A tryptophan, the first of an adjacent pair on a short helix near the end of the chain, is the most distinctive residue of the site considered here. It belongs to the target, a VOC domain-containing protein from Streptomyces, and the binder is a nanobody. All structures and binding outcomes here are computed predictions, not experimental measurements.

Target: MPHLDFYAHVATRGDVLGVGIGAQPADWEAALGTDFLDVEDRGLLRRDYGLVELSFQEDDGAWPCFGVSVQVHRLRQGTESSVPAALRGVYGAFKARPGFEGLATAIAERGCSVEAETDGNGTAGDMHRYRVPESGVTIFVCADEEDAQGQSGEIWRLSVPPTWWREAG

Starting nanobody: QVQLQESGGGLVQPGGSLRLSCAASGSIIYGLAVGWYRQAPGKQRELVAAITPYGDTYYADSVKGRFTISRDNAKNTVYLQMNSLKPEDTAVYYCTASRGTGKVLYWGQGTQVTVSS

Predicted starting complex, target first:
Amino acid sequence: MPHLDFYAHVATRGDVLGVGIGAQPADWEAALGTDFLDVEDRGLLRRDYGLVELSFQEDDGAWPCFGVSVQVHRLRQGTESSVPAALRGVYGAFKARPGFEGLATAIAERGCSVEAETDGNGTAGDMHRYRVPESGVTIFVCADEEDAQGQSGEIWRLSVPPTWWREAG
Amino acid sequence: QVQLQESGGGLVQPGGSLRLSCAASGSIIYGLAVGWYRQAPGKQRELVAAITPYGDTYYADSVKGRFTISRDNAKNTVYLQMNSLKPEDTAVYYCTASRGTGKVLYWGQGTQVTVSS
Repeated sequence: MPHLDFYAHVATRGDVLGVGIGAQPADWEAALGTDFLDVEDRGLLRRDYGLVELSFQEDDGAWPCFGVSVQVHRLRQGTESSVPAALRGVYGAFKARPGFEGLATAIAERGCSVEAETDGNGTAGDMHRYRVPESGVTIFVCADEEDAQGQSGEIWRLSVPPTWWREAG
Repeated sequence: QVQLQESGGGLVQPGGSLRLSCAASGSIIYGLAVGWYRQAPGKQRELVAAITPYGDTYYADSVKGRFTISRDNAKNTVYLQMNSLKPEDTAVYYCTASRGTGKVLYWGQGTQVTVSS
């Protein structure tokens, strides 16, 4: 399942090419390059590399990363335009509609587990949520079989949360 | 300058529901993570649920599947829906606002939740 190796790495390690939560914008540029769009508002910076979207917040003159989002659904609009060259160089080809069942297998092969997550209101809408307890990563999976945007079982997004949530625990 | 006002606490029977609200003054909740902590008598304060500025959520294992955090940016308010309440959920619940990296900037005064038969 080589086309899932990137997602399995993120889901089990919580980083992208060795860069993750707490890293500065310059560290991310060193890993992913400069082909991004930035939006800054009131000390909050969102950096968009297409497949990978990063959140930074100003704190005492630094800009530590507090969130990493892998926007898998964007691949449906073009894998070459959505995937940073650095990731294609390491992981090879990316598929437009990767499946969750294969990803869950790849996570298990790496010694991590996947738990279904329900909130108090249930999984309302088009998404099922899963968590990898070892990393804190959440995986969003399409649930709506009638939605032309995605089919049941397709990966929608991965989210790497701030590490302090795990440490507060 | 930021004030967080919790509401919605009270007395409820086991299996019941409550919805806590955390309203912030101004538009300061924009750009901040919001957490709900609780502290039972004689116990350490614990993080129960949190939501980032971009809508990613965290739940403690003890409440997963029963509690839901949500955010209404137009009202500058965060909610904690608490279902299937147990006596072990009895605590003072505190709303917090923090940087995305975890630095807590503001604490609410707390609202009591009591679950008893």

Residues are numbered sequentially along each chain, not by an antibody scheme. Each round mutates the working design, the best nanobody so far.

## Round 1: Positions 59 and 101

Should Y59->F in CDR2 and T101->A in CDR3 be made, predicted recognition of the target deteriorates sharply. Y59 only grazes target D119 and R129, while T101 rests against target P64 and hydrogen-bonds through its backbone to target W164. The variant has no reliable modelled pose, so the loss cannot be traced to either mutation. Both are dropped.

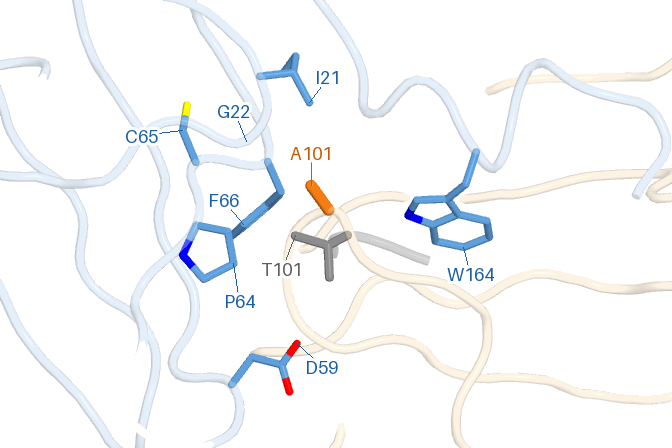
T101->A near target P64 and W164, with the old side chain gray, the new one orange and target residues blue. These views use one predicted model apiece and draw its polar contacts as dashes; the text follows the consensus of the predictions, so the two can differ.

## Round 2: Positions 52 and 100

The variant with T52->V in CDR2 and G100->A in CDR3 is predicted to bind better than the working design. Where T52 meets target W165, valine meets W164, as binder A50 now does too. A100 keeps glycine's backbone hydrogen bonds to target Q57 and W164 and reaches F66. Added nonpolar surface against aromatic rings probably outweighs the loss of binder T101's bond to W164. Both mutations are carried forward and share the credit.

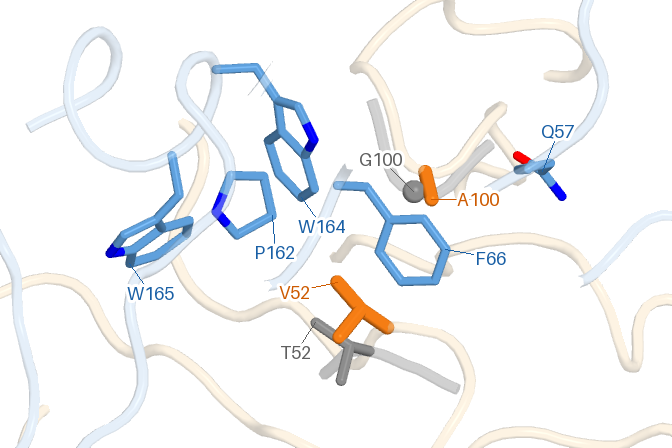
T52->V and G100->A among target Q57, F66, W164 and W165.

## Round 3: Position 99

After R99->H in CDR3, the modelled interface is plausibly as stable as before. Arginine forms a salt bridge with target D59 and a hydrogen bond to the E58 backbone. Histidine, mostly uncharged, simply lies against target Q57 and D59, suggesting that this salt bridge contributes little. R99 stays.

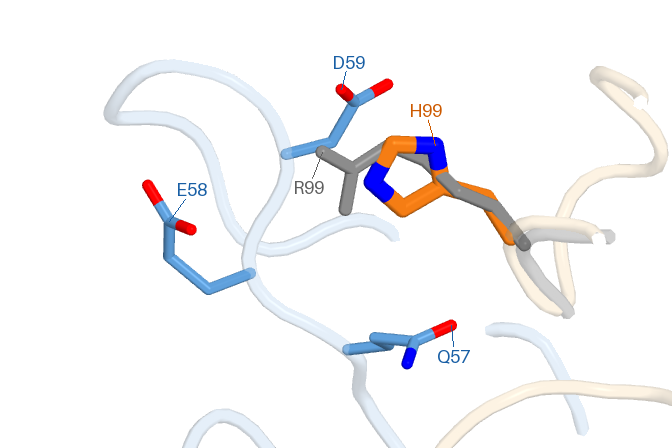
R99->H beside target Q57, E58 and D59.

## Round 4: Position 30

For Y30->F in CDR1, predicted binding holds steady. Tyrosine leans on target R42 and L44, and phenylalanine does the same while also touching D41. The hydroxyl appears dispensable in this setting, but removing it brings no advantage, and Y30 remains.

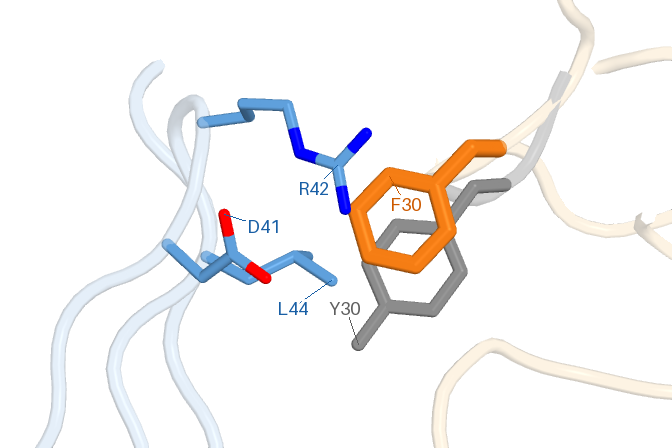
Y30->F with target D41, R42 and L44.

## Round 5: Positions 58 and 101

Together, Y58->I in CDR2 and T101->F render the binder less potent in the prediction. Tyrosine spans target P161, P162 and W165, whereas isoleucine retains only W165. F101 keeps target P64 and extends to I21 and G22. Either the lost proline contacts or the added bulk could be responsible, and neither mutation is kept.

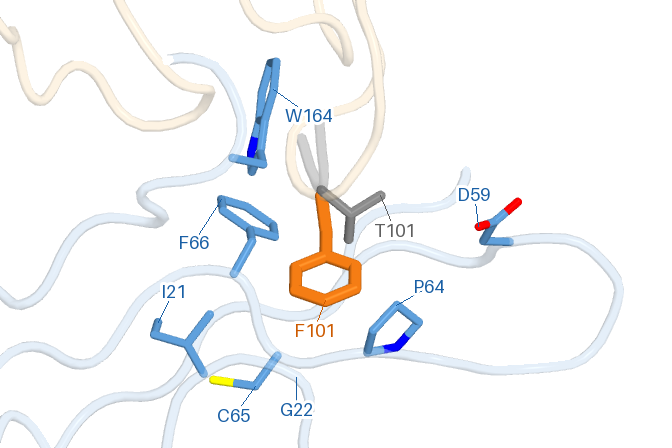
T101->F near target I21, G22 and P64.

## Round 6: Position 31

With G31->N in CDR1, recognition of the target is expected to improve. Glycine offers only a backbone hydrogen bond to target Q57. Asparagine preserves it, bonds to the backbone of target R42 and contacts L44. The amide probably anchors the loop enough to offset the contacts that binder T68 loses at target G120 and N121. N31 joins the working design.

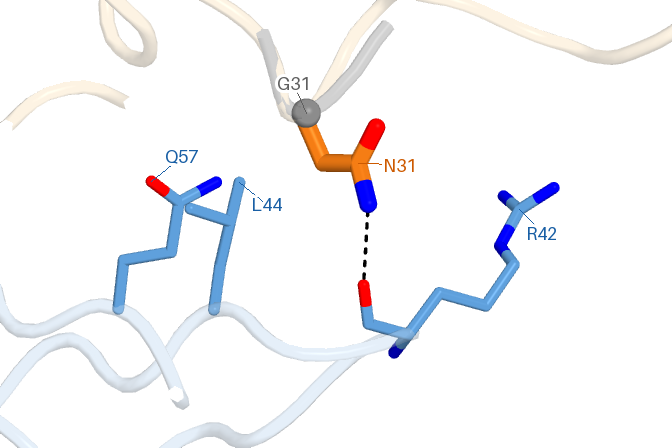
G31->N between target R42, L44 and Q57.

## Round 7: Positions 30 and 58

Against the target, the Y30->G, Y58->N variant is predicted to perform worse than the working design. Glycine gives up Y30's hydrogen bond to target D41 and its packing with R42 and L44, and binder N31 loses its bond to R42. N58 still touches target W165 but leaves P161 and P162. Either loss may matter, and both tyrosines stay.

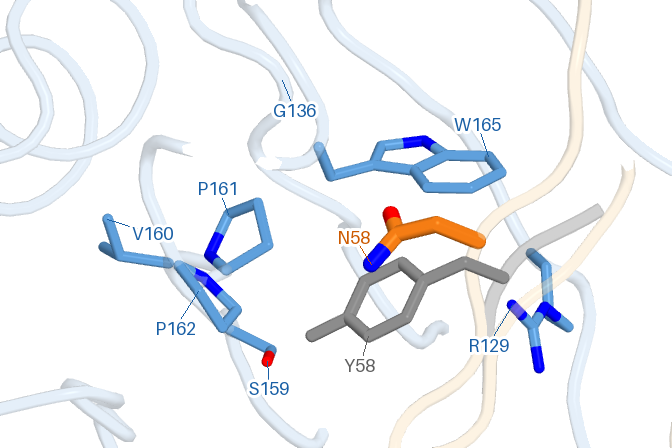
Y58->N facing target P161, P162 and W165.

## Round 8: Position 99

The computed interface after R99->K is plausibly more stable. The salt bridge moves from target D59 to E58, and lysine also bonds to the E58 backbone and lies along Q57. Binder T101 gains a hydrogen bond to target D59, and binder K103 pairs with target D60. Since the charge is unchanged, the benefit probably comes from its placement. K99 is carried forward.

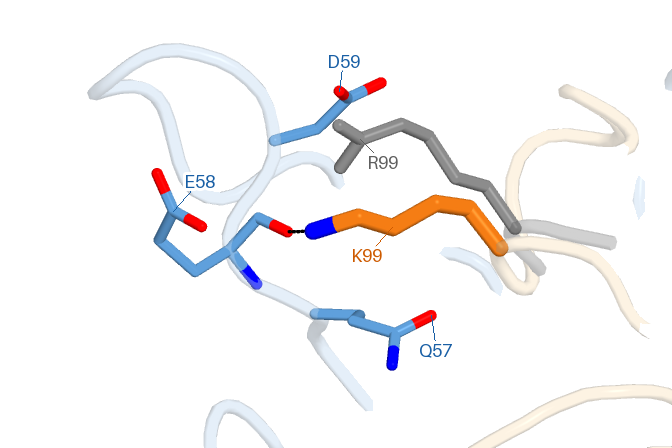
R99->K alongside target Q57, E58 and D59.

## Round 9: Positions 59 and 98

In the case of Y59->Q with S98->R in CDR3, predicted binding improves. Position 59 remains peripheral, brushing target T118, G120 and W165 in place of D119 and W165. Serine has no persistent contact, but arginine lies against target W164, a ring well suited to a long cationic side chain. This is the likelier source of the gain, though the pairing leaves it unproven. Binder K103 loses its salt bridge to target D60. Both mutations are kept.

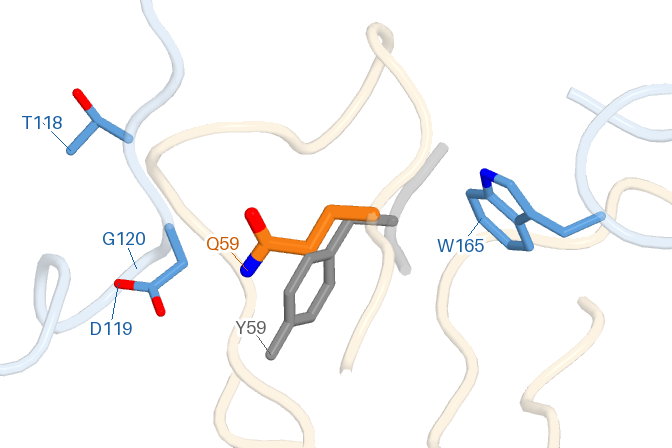
Y59->Q near target T118, G120 and W165.

## Round 10: Positions 30 and 99

Y30->A and K99->H make for a less potent binder in the model. Alanine abandons the hydrogen bonds and packing of Y30 with target D41 and R42. Histidine keeps target Q57 but loses the salt bridge and backbone bond at E58. It matched arginine earlier, but lysine surpassed arginine, so either mutation could be costly. Both are discarded.

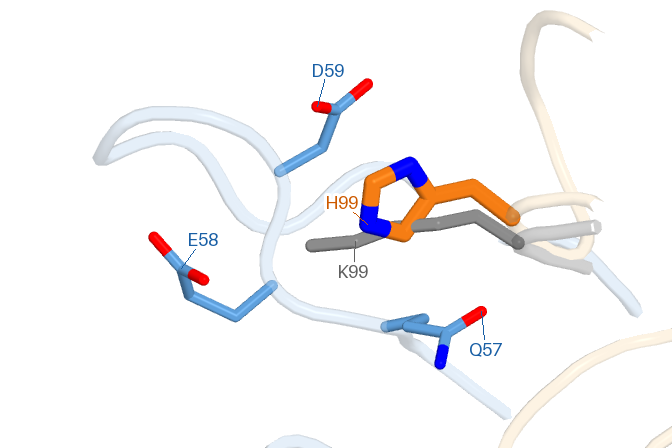
K99->H next to target Q57, E58 and D59.

## Round 11: Position 30

Should Y30->E be made, predicted recognition continues essentially unaltered. Glutamate makes only glancing contact with target R42, giving up tyrosine's hold on D41 and R42. The contacts do not explain this tolerance, which cautions against blaming position 30 alone for the earlier paired losses. Y30 is retained.

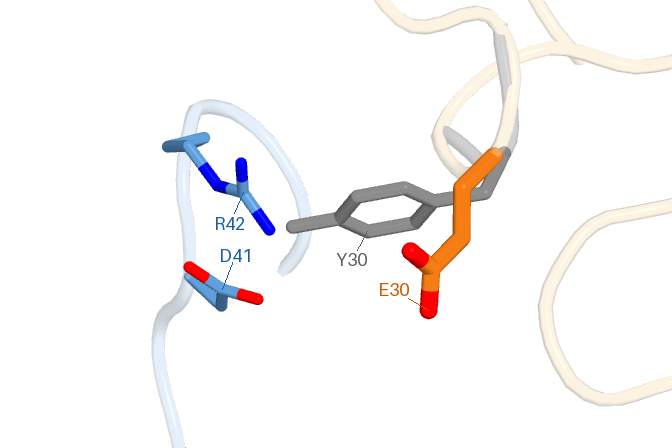
Y30->E beside target D41 and R42.

## Round 12: Position 33

The A33->H variant, altered in CDR1, is predicted to perform on par with the working design. Alanine simply touches target W164, while histidine hydrogen-bonds to Q57 and W164 and nestles against F66 and W164. However, binder V52 and A100 lose their contacts with W164, so gains and losses may cancel. A33 stays.

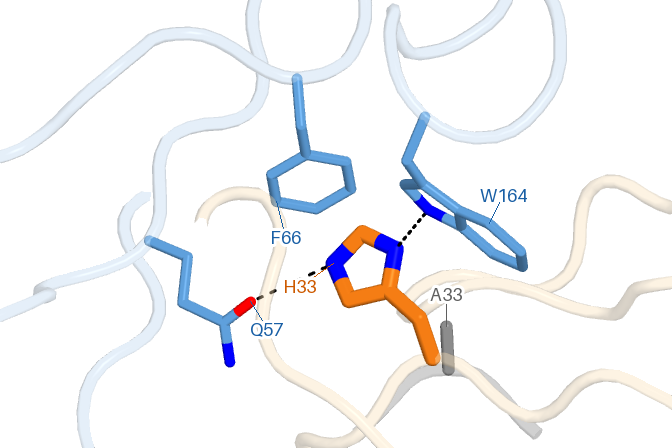
A33->H among target Q57, F66 and W164.

## Round 13: Position 58

Following Y58->L, the modelled interface is plausibly just as stable. Leucine leaves target P161 and P162 but keeps W165 and adds W164, while binder V52 picks up P162. Such compensation, not seen in the isoleucine and asparagine variants, may explain the tolerance. The working design keeps Y58.

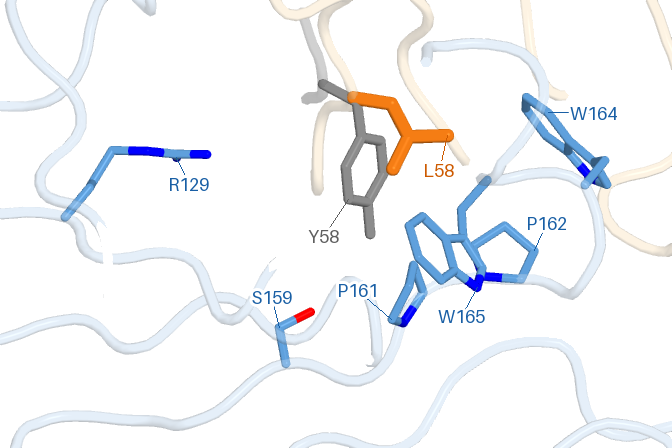
Y58->L near target P161, P162, W164 and W165.

## Round 14: Position 33

With A33->V, predicted binding deteriorates. Both residues touch target W164, and the only contact lost is binder Y30's packing with target D41, which hardly explains the result. Because the larger histidine is tolerated, size alone is an unlikely cause; valine's branching close to the backbone may fit poorly. It is not adopted.

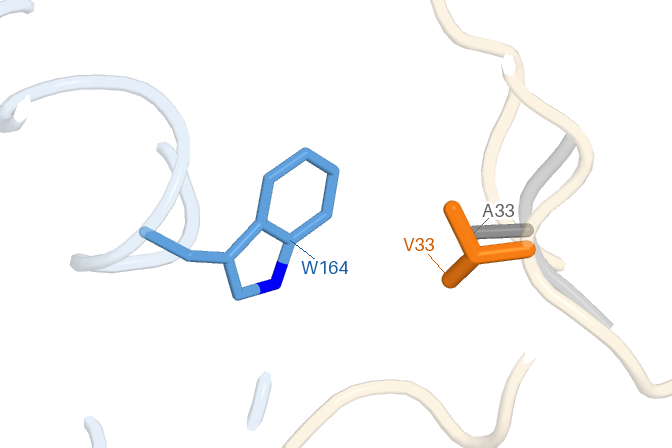
A33->V against target W164.

## Round 15: Positions 30 and 32

Y30->W and L32->F, both in CDR1, lower the binder's expected potency. Tryptophan covers target D41, R42 and L44 but lacks tyrosine's hydrogen bonds. F32 loses leucine's faint contact with target Q57, and binder T101 lets go of target D59. The larger rings may disturb the loop, though their effects cannot be separated. Neither is kept.

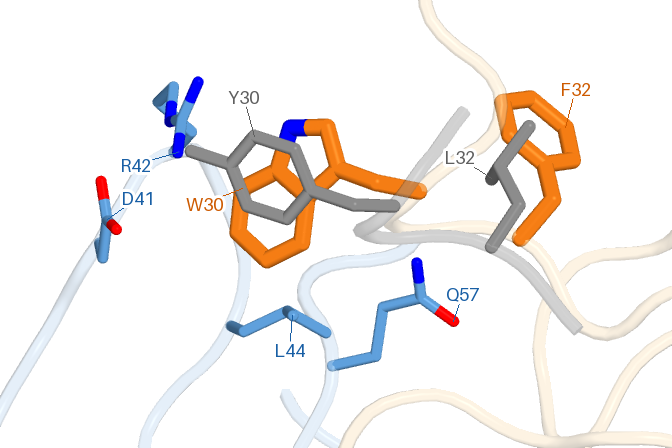
Y30->W and L32->F with target D41, R42, L44 and Q57.

## Round 16: Position 54

If Y54->K is made in CDR2, recognition is predicted to deteriorate. Tyrosine lies across target L44, R46, S55 and F66. Lysine retains only R46 and brings a positive charge close to that arginine. Lost packing and repulsion probably act together, and Y54 stays.

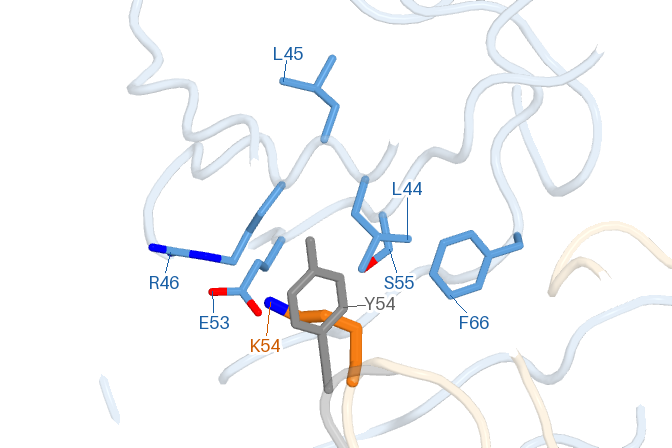
Y54->K facing target L44, R46, S55 and F66.

## Round 17: Position 98

Against the target, the R98->T variant is computed to fare worse than the working design. Threonine scarcely reaches target W164, where arginine makes firm contact, and binder V52 also loses that ring. This single mutation supports the inference that arginine contributes to the gain in round 9. R98 is retained.

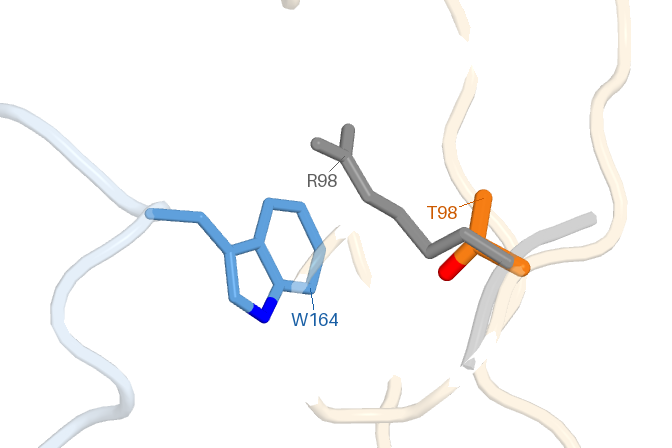
R98->T beside target W164.

## What the predictions favor

The best design overall is the one formed in round 9, carrying G31->N, T52->V, Y59->Q, S98->R, R99->K and G100->A. It is predicted to bind far better than the starting nanobody, and its interface is modelled with confidence.

Final nanobody: QVQLQESGGGLVQPGGSLRLSCAASGSIIYNLAVGWYRQAPGKQRELVAAIVPYGDTYQADSVKGRFTISRDNAKNTVYLQMNSLKPEDTAVYYCTARKATGKVLYWGQGTQVTVSS

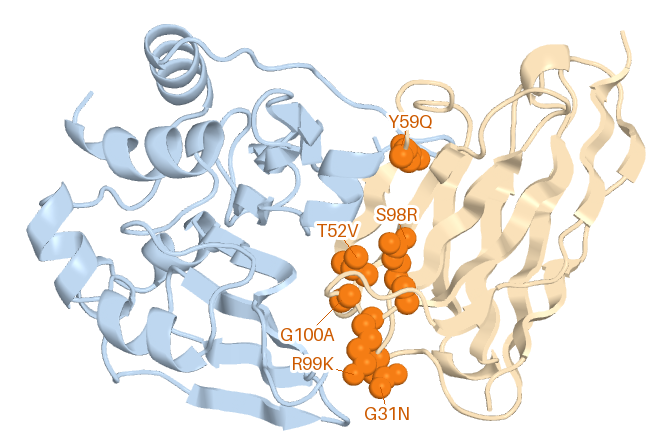
The final complex, with the target pale blue, the binder pale orange and the side chains that differ from the start as orange spheres.

The predictions favor a binder that surrounds target W164 and W165, with compact nonpolar residues at 33, 50, 52 and 100, framework L47 alongside, and arginine at 98. At position 58, tyrosine or leucine covers W165. Binder P53 and Y54 occupy the surface around target L44 and F66, where tyrosine's ring is preferred to a positive charge.

Around this core, the favored polar residues are asparagine at 31, reaching the target R42 backbone, and lysine at 99, paired with target E58. Binder D56, D61 and K64 form salt bridges with target R157, R131 and E117 respectively, though their importance is untested. Position 30 accepts tyrosine, phenylalanine or glutamate.

The predictions argue against valine at 33, lysine at 54 and threonine at 98. They also disfavor, though only in paired mutations, very small residues or tryptophan at 30, phenylalanine at 32, isoleucine or asparagine at 58, histidine in place of K99, and replacement of T101, above all T101->A together with Y59->F.